The target was [ribosomal protein bS18]-alanine N-acetyltransferase from Parvimonas.

Target sequence: MILYRYAENKDVFDILSLDNENFSNNFKEAFYLEYIKNQRVIVAEKEENVIGYVIFNQILDEAEIYKIVVLKELRKKQIAFKIIEFLLNELKKNNVKKIFLEVRKNNIPAINLYKKCGFINIREIVDYYNNPKENGIMMLKEVV

Starting nanobody, numbered sequentially along the chain: EVQLVESGGGLVQAGGSLRLSCVASGITPRFFFLAWYRQPPGNERDWVATILGTIKAYADSVKGRFTVSRDNAKNTLYLQMNSLEPEDTATYYCWDLNREIWGQGTLVTVSS

Here is the predicted structure of the unmutated complex.
């Protein structure tokens, strides 16, 4: 059974472990502890292990999704969709009206996932990303 | 094209203050995922401070002495460094996680 919940300080080691598997240059424990303190991290937990997370922010009635990570072996099992679904329900409860994110143009699986969650493309930004050089897509979900 | 350009480094006496700037062109202000790192002579790059959204985090060695901030109208990240110590001597770099880009760095030398 997978539990979706706000992260707690005990989760920080698992979050860092997920980052190390997915990225070559990662922020430090102190960064994640500040986000957890502000209730800006949601985790997916299976058998007392963090298997995915999202980091986001909210200012007034707007929010941004910054990063979604799922354990590599468990991708394509709807975990990312369910993390986003949990977050969207929480943001709606907090009176968020607009939710923004940015994604590489060629990250088709992520874009399709975001469209399934109700996001639409609103802007293409030329040469926005590096390694490789690639356009970015800004996406928006309006919360009714 | 995204570019990061640091400035404001120099020579300062211990106990002094210095303000570094990182001008970020081509990044939307809503998604500034910017950090300061520093590389002391002969050592690896160490994390100093991060600002993402409205939330800031600092390395223990600089907490209470350094403040990160930003000016969205100028697309600029700042690092205010107070109570400088010789151990703060380093090349300071601005970095963006999502665009995977570093600036070229600005040298800070703190003399005793």
């Amino acid at each position: 059974m997978i539990l979706y919940r706000y992260a707690e300080n005990k989760d920080v080691f698992d979050i860092l472990s997920l980052d190390n598997e997915n990225f070559s240059n990662n922020f430090k424990e102190a960064f994640y502890l500040e986000y957890i303190k502000n209730q800006r991290v949601i985790v997916a937990e299976k058998e007392e292990n963090v298997i995915g997370y999202v980091i986001f922010n909210q200012i007034l009635d707007e929010a941004e999704i910054y990063k979604i990570v799922v354990l590599k072996e468990l991708r394509k099992k709807q975990i990312a969709f369910k993390i986003i679904e949990f977050l969207l329900n929480e943001l709606k409860k907090n009176n968020v009206k607009k939710i923004f994110l940015e994604v590489r143009k060629n990250n088709i699986p992520a874009i399709n996932l975001y469209k399934k969650c109700g996001f639409i493309n609103i802007r293409e930004i030329v040469d926005y990303y590096n390694n490789p050089k690639e356009n970015g897509i800004m996406m928006l979900k309006e919360v009714v | 094209e995204v570019q990061l350009v640091e400035s404001g480094g120099g020579l300062v006496q211990a106990g002094g203050s210095l303000r570094l700037s990182c001008v970020a062109s081509g990044i939307t202000p809503r998604f500034f995922f910017l950090a300061w790192y520093r590389q002391p002579p002969g050592n690896e790059r160490d994390w100093v401070a991060t600002i993402l959204g409205t939330i800031k985090a600092y390395a223990d060695s600089v907490k209470g002495r350094f403040t990160v901030s930003r000016d969205n109208a100028k697309n600029t990240l700042y690092l205010q460094m107070n109570s400088l110590e010789p151990e703060d001597t380093a090349t300071y770099y601005c970095w963006d996680l999502n665009r995977e880009i570093w600036g070229q760095g600005t040298l800070v030398t703190v003399s005793s």

All structures and binding outcomes here were predicted from modeled interfaces, and none was measured.

In the first step, the nanobody's Gly26Leu/Phe31Tyr variant showed reduced predicted binding to the target. Binder Phe31 had nestled among target Glu64, Tyr66, Phe100, Leu101, Glu102 and Met138, whereas tyrosine kept only Glu102, suggesting that its hydroxyl fitted poorly. Binder Thr28 also lost its hydrogen bonds, while position 26 only grazed target Tyr128 with either residue. The starting design remained the parent sequence.

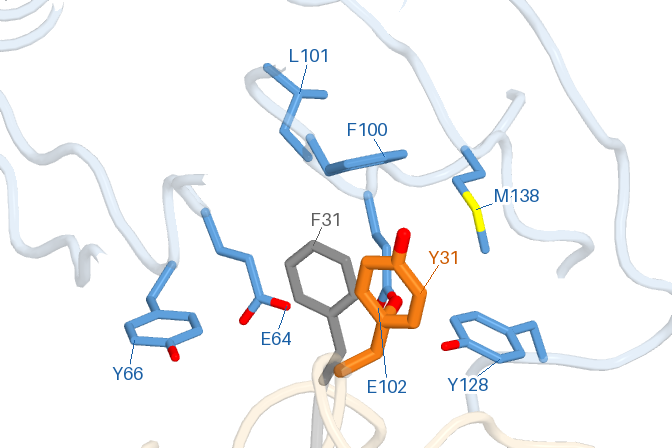
Phe31Tyr, with the old side chain in gray, the new one in orange, and target residues including Tyr66, Phe100 and Glu102 in blue. These views use one predicted model apiece and draw its polar contacts as dashes; the text goes by what most predictions agree on, which may be fewer bonds.

When Arg30Asp and Phe33Tyr were introduced into CDR1 of the parent sequence, modeled binding was greatly weakened. Arg30 had formed salt bridges with target Glu62 and Glu64; aspartate, probably repelled by these carboxylates, found no lasting partner. Tyr33 hydrogen-bonded to target Glu64 and Glu102, but the pair was discarded.

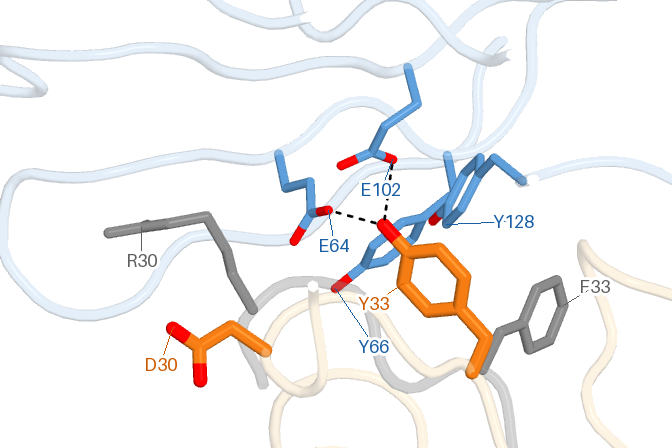
Arg30Asp and Phe33Tyr near target Glu64, Tyr66, Glu102 and Tyr128, with the old binder superimposed on the new pose.

Relative to the parent sequence, Leu52Phe in CDR2 with Leu97Pro in CDR3 was predicted to disfavor complex formation. Phe52 reached target Phe56 and Asn57 but left target Phe31, while proline preserved the contact with target Phe27. Binder Thr28 lost its hydrogen bonds, so the bulkier ring or the constrained proline may have shifted CDR1.

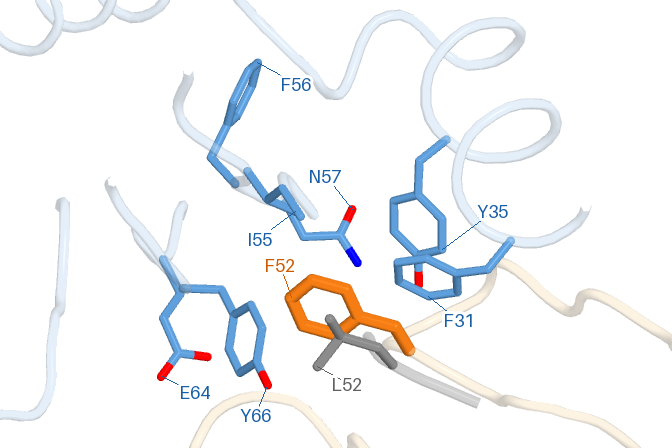
Leu52Phe among target Phe31, Tyr35, Phe56, Asn57 and Tyr66.

With the parent sequence as the baseline, Thr28Asp and Leu52Val raised predicted affinity. Asp28 exchanged threonine's side-chain hydrogen bonds for a salt bridge with target Arg123 and retained the backbone hydrogen bond to target Tyr128. The compact valine kept leucine's aromatic partners and added target Phe27. Either mutation could have supplied the gain, and both entered the parent sequence.

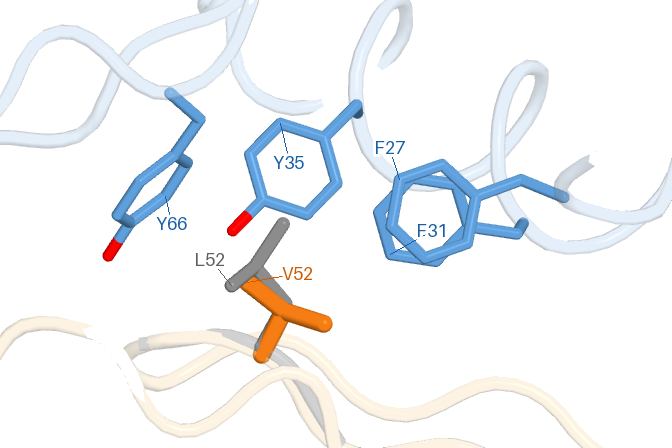
Leu52Val among target Phe27, Phe31, Tyr35 and Tyr66.

The Ile27Glu/Phe33Tyr variant of this new parent showed sharply reduced binding in the model. Ile27 had rested against target Tyr128, a ring presumably better suited to a hydrocarbon than to a carboxylate. That contact disappeared, as did those of binder Val2 and Asp28 with the same tyrosine. Tyr33 kept target Tyr66 but lost target Phe27.

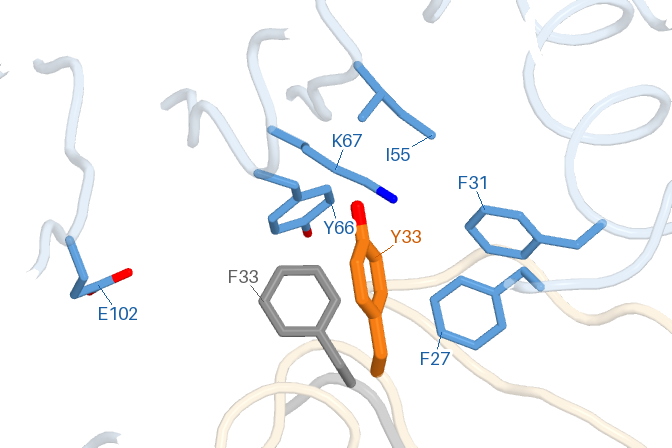
Phe33Tyr near target Phe27, Phe31 and Tyr66.

When Arg30Lys and Thr54Asn were introduced, predicted binding improved. Lysine preserved the salt bridge with target Glu62 and the contact with target Phe100, although it no longer engaged Glu64. In CDR2, Asn54 restored a hydrogen bond to target Asn57 that had lapsed in the fourth step. This bond was a plausible but unisolated source of the gain, and both mutations were carried forward.

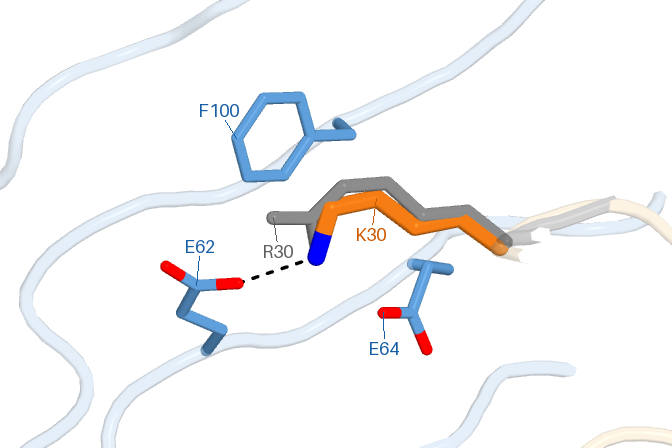
Arg30Lys beside target Glu62, Glu64 and Phe100.

Relative to the updated parent sequence, Phe33Glu with Asn54His was predicted to disfavor complex formation strongly. No reliable binding arrangement emerged, so new contacts could not be assigned. The mutations removed a ring that had met target Phe27 and Tyr66 and an amide that had bonded to target Asn57; either loss may have mattered.

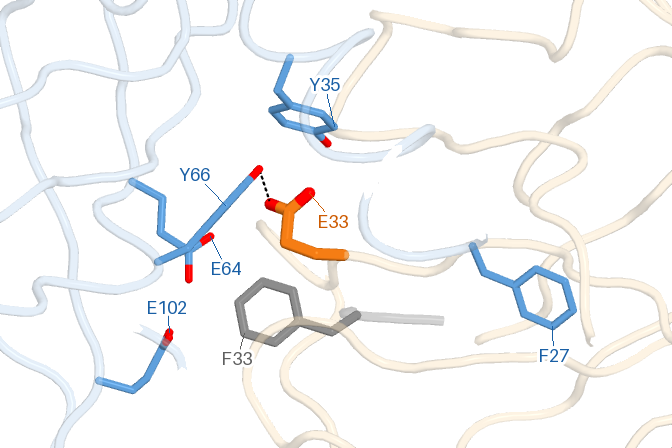
Phe33Glu with target Phe27, Tyr35, Glu64, Tyr66 and Glu102.

Against the same baseline, Lys30His and Phe31Leu greatly lowered computed affinity. Histidine, shorter and mostly uncharged, touched target Glu64 but lost the salt bridge to Glu62. Leucine retained only target Glu64 and Glu102, apparently filling too little of the space that the phenyl ring had occupied.

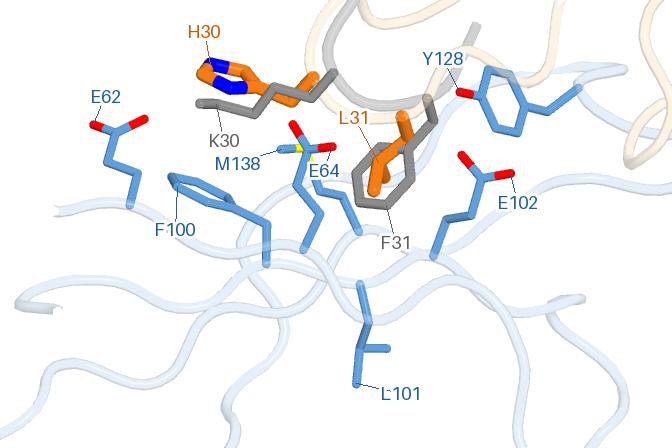
Lys30His and Phe31Leu near target Glu62, Glu64, Phe100 and Glu102.

The Lys30Pro/Glu100Tyr variant showed much weaker predicted binding. Proline could not form a salt bridge with target Glu62 and may have distorted CDR1, since binder Ile27 and Asp28 both released target Tyr128. In CDR3, Glu100 had hydrogen-bonded to target Asn131, whereas tyrosine merely skimmed that region.

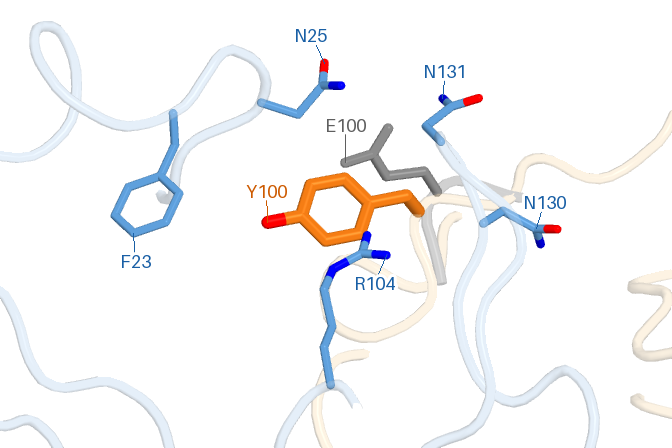
Glu100Tyr near target Asn25, Arg104, Asn130 and Asn131.

When Arg99Ile and Glu100Asn were placed in the parent sequence, modeled binding was severely weakened. Arg99 had paired with target Glu102 and lain against target Tyr128, while Glu100 had bonded to target Asn131. Isoleucine could not supply the charge pairing, a possible cause, but the new complex was too uncertain to interpret.

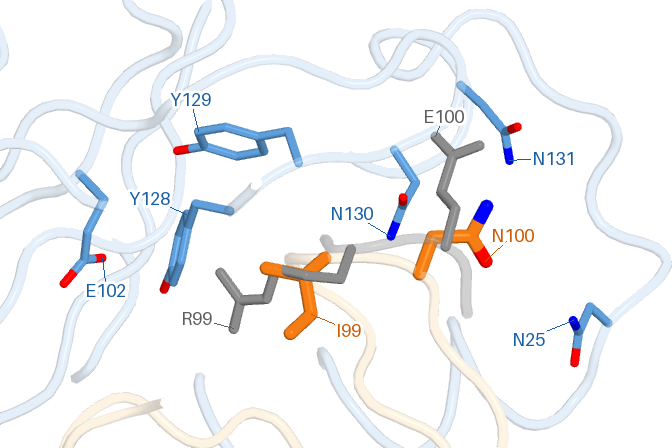
Arg99Ile and Glu100Asn with target Glu102, Tyr128, Asn130 and Asn131.

Compared with the parent sequence, Thr50Ser with Ile55Thr seemed in the model to disfavor complex formation markedly. Both mutations trimmed nonpolar surface from CDR2 where it met a target helix. Ser50 lost target Phe31, and Thr55 kept target Glu34 and Tyr35 but lost Asn38, suggesting a looser fit.

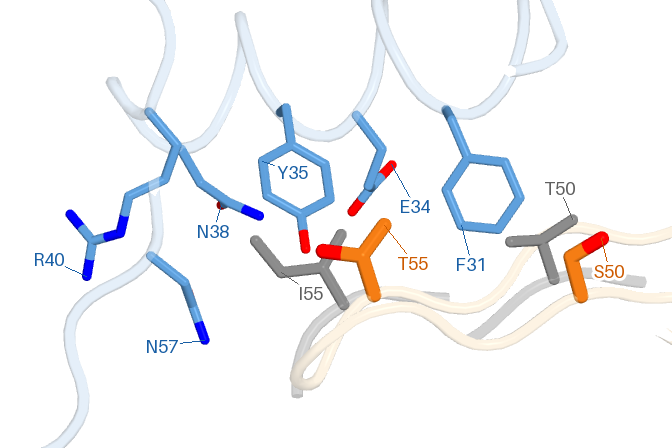
Thr50Ser and Ile55Thr beside target Phe31, Glu34, Tyr35 and Asn38.

With the parent sequence as the reference, Phe33Tyr and the reversion Asn54Thr substantially lowered predicted affinity. Threonine gave up the hydrogen bond to target Asn57, and binder Ile27 and Asp28 lost their hold on target Tyr128. Tyr33 still met target Phe27 and Tyr66, so its own contacts did not explain the decline.

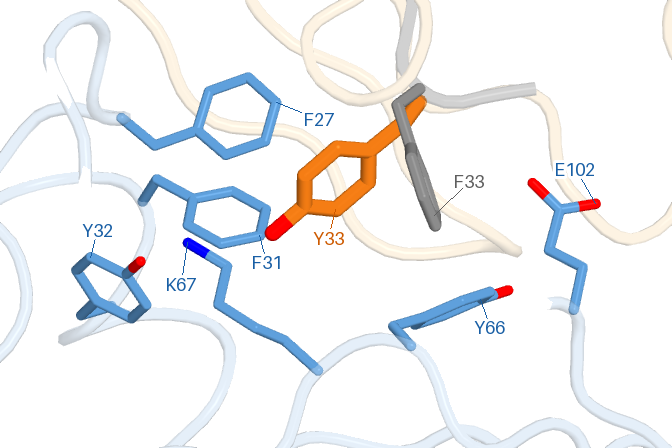
Phe33Tyr with target Phe27, Tyr32, Tyr66 and Lys67.

The Ala57Val/Arg99Gly variant showed greatly reduced computed binding. Valine added a contact between CDR2 and target Glu34. Glycine still bonded through its backbone to target Asn130, but had no side chain for target Glu102 or Tyr128, a loss that probably outweighed the extra packing.

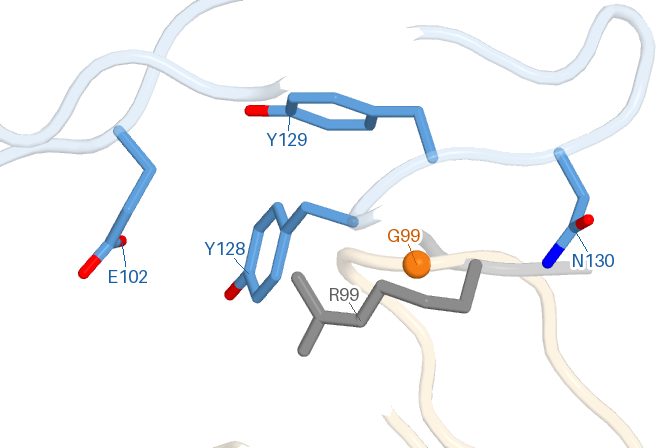
Arg99Gly near target Glu102, Tyr128, Tyr129 and Asn130.

When Ile27Pro and Thr50Glu were introduced, predicted binding became far weaker. Proline made no persistent contact, and binder Val2 and Asp28 also parted from target Tyr128. Glu50 still touched target Phe31, although holding a charge against that ring may have carried a desolvation cost.

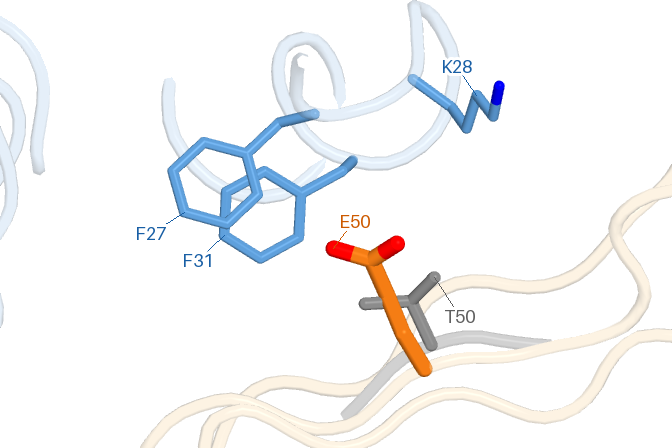
Thr50Glu beside target Phe27, Lys28 and Phe31.

Relative to the parent sequence, Phe31Ile with Ile55Ser was expected to disfavor complex formation heavily. The nanobody adopted a different pose, in which Ile31 only brushed target Ile59 and kept none of phenylalanine's partners. Ser55 hydrogen-bonded to target Asn38 in place of isoleucine's broader packing, suggesting that one or both original side chains had helped orient the binder.

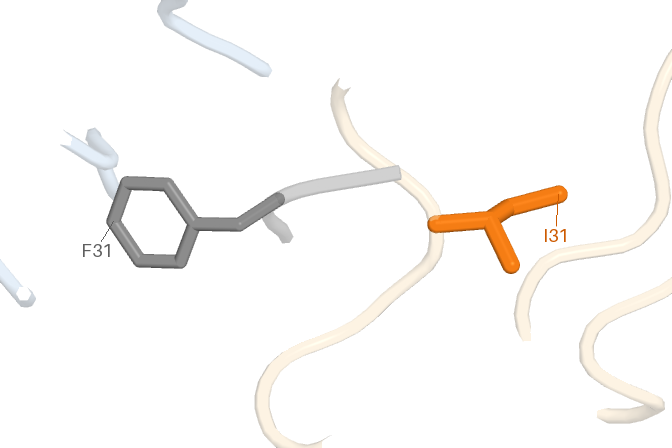
Phe31Ile, with the old binder superimposed on the new pose and no target residue near enough to draw.

Against the parent baseline, Ile55Val and Leu97Phe lowered modeled affinity. Val55 still met target Glu34, Tyr35 and Asn38, and Phe97 still met target Asn25, Asn26 and Phe27. These unchanged partners offered no explanation, though binder Asn54 lost its hydrogen bond and binder Ile27 left target Tyr128.

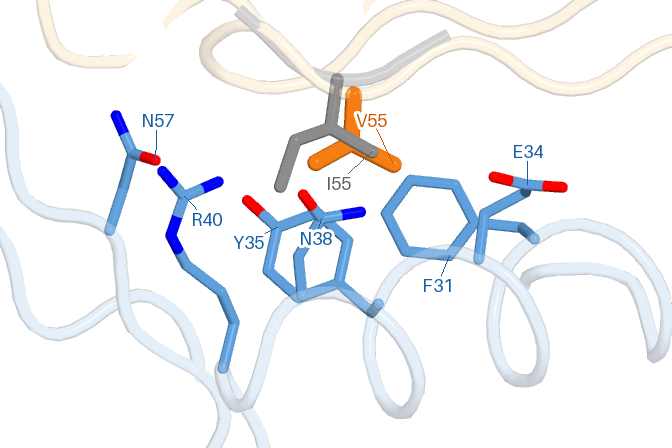
Ile55Val beside target Glu34, Tyr35, Asn38 and Asn57.

The Arg99Trp/Glu100Thr variant showed far poorer predicted binding. It could not be placed on the target with confidence. Tryptophan offered a broad surface but no positive charge for target Glu102, and threonine may have been too short to reach target Asn131.

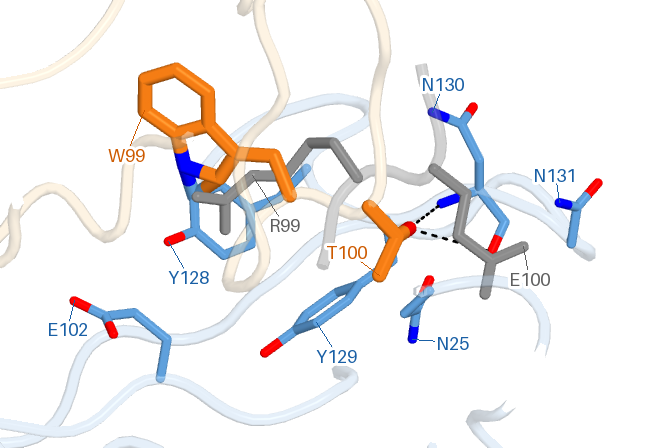
Arg99Trp and Glu100Thr with target Glu102, Tyr128, Tyr129 and Asn131.

The best design was therefore the parent sequence established in the sixth step, carrying Thr28Asp, Arg30Lys, Leu52Val and Thr54Asn. Its interface was modeled with confidence, and its predicted binding was far better than that of the starting nanobody.

Final sequence: EVQLVESGGGLVQAGGSLRLSCVASGIDPKFFFLAWYRQPPGNERDWVATIVGNIKAYADSVKGRFTVSRDNAKNTLYLQMNSLEPEDTATYYCWDLNREIWGQGTLVTVSS

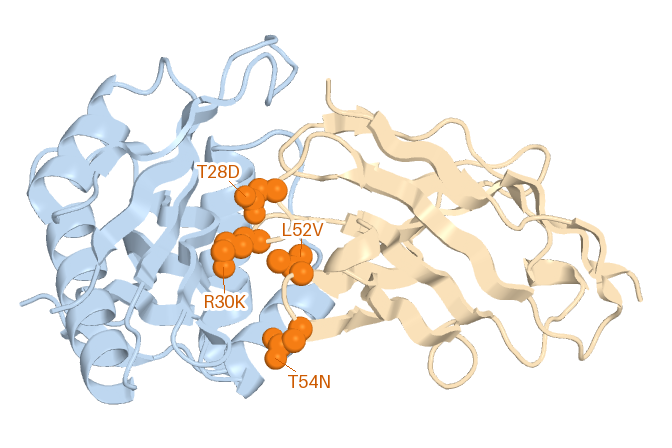
The final complex, with the target in pale blue, the binder in pale orange and the side chains that differ from the start as orange spheres.

Overall, the predictions favored a binder that matched the charges on the target's strands, with Asp28 facing target Arg123, a lysine or arginine at position 30 facing target Glu62, and Arg99 facing target Glu102. They favored phenylalanine at binder position 31, seated among those strands, and at position 33, against target Phe27 and Tyr66. Binder Val2, Ile27 and the Asp28 backbone held target Tyr128, a grip that loosened in many poorer variants. In CDR2, the preferred side chains were Thr50 and a compact Val52 against the target's aromatic rings, Ile55 along its helix, and Asn54 as a hydrogen-bond partner for target Asn57.

Because mutations came in pairs, these individual preferences remained inferences. Within that limit, the predictions argued against removing the positive charge at binder position 30 or 99, replacing the phenylalanine at 31 or 33 even with tyrosine, placing proline or glutamate at 27, and shortening the side chain at 55.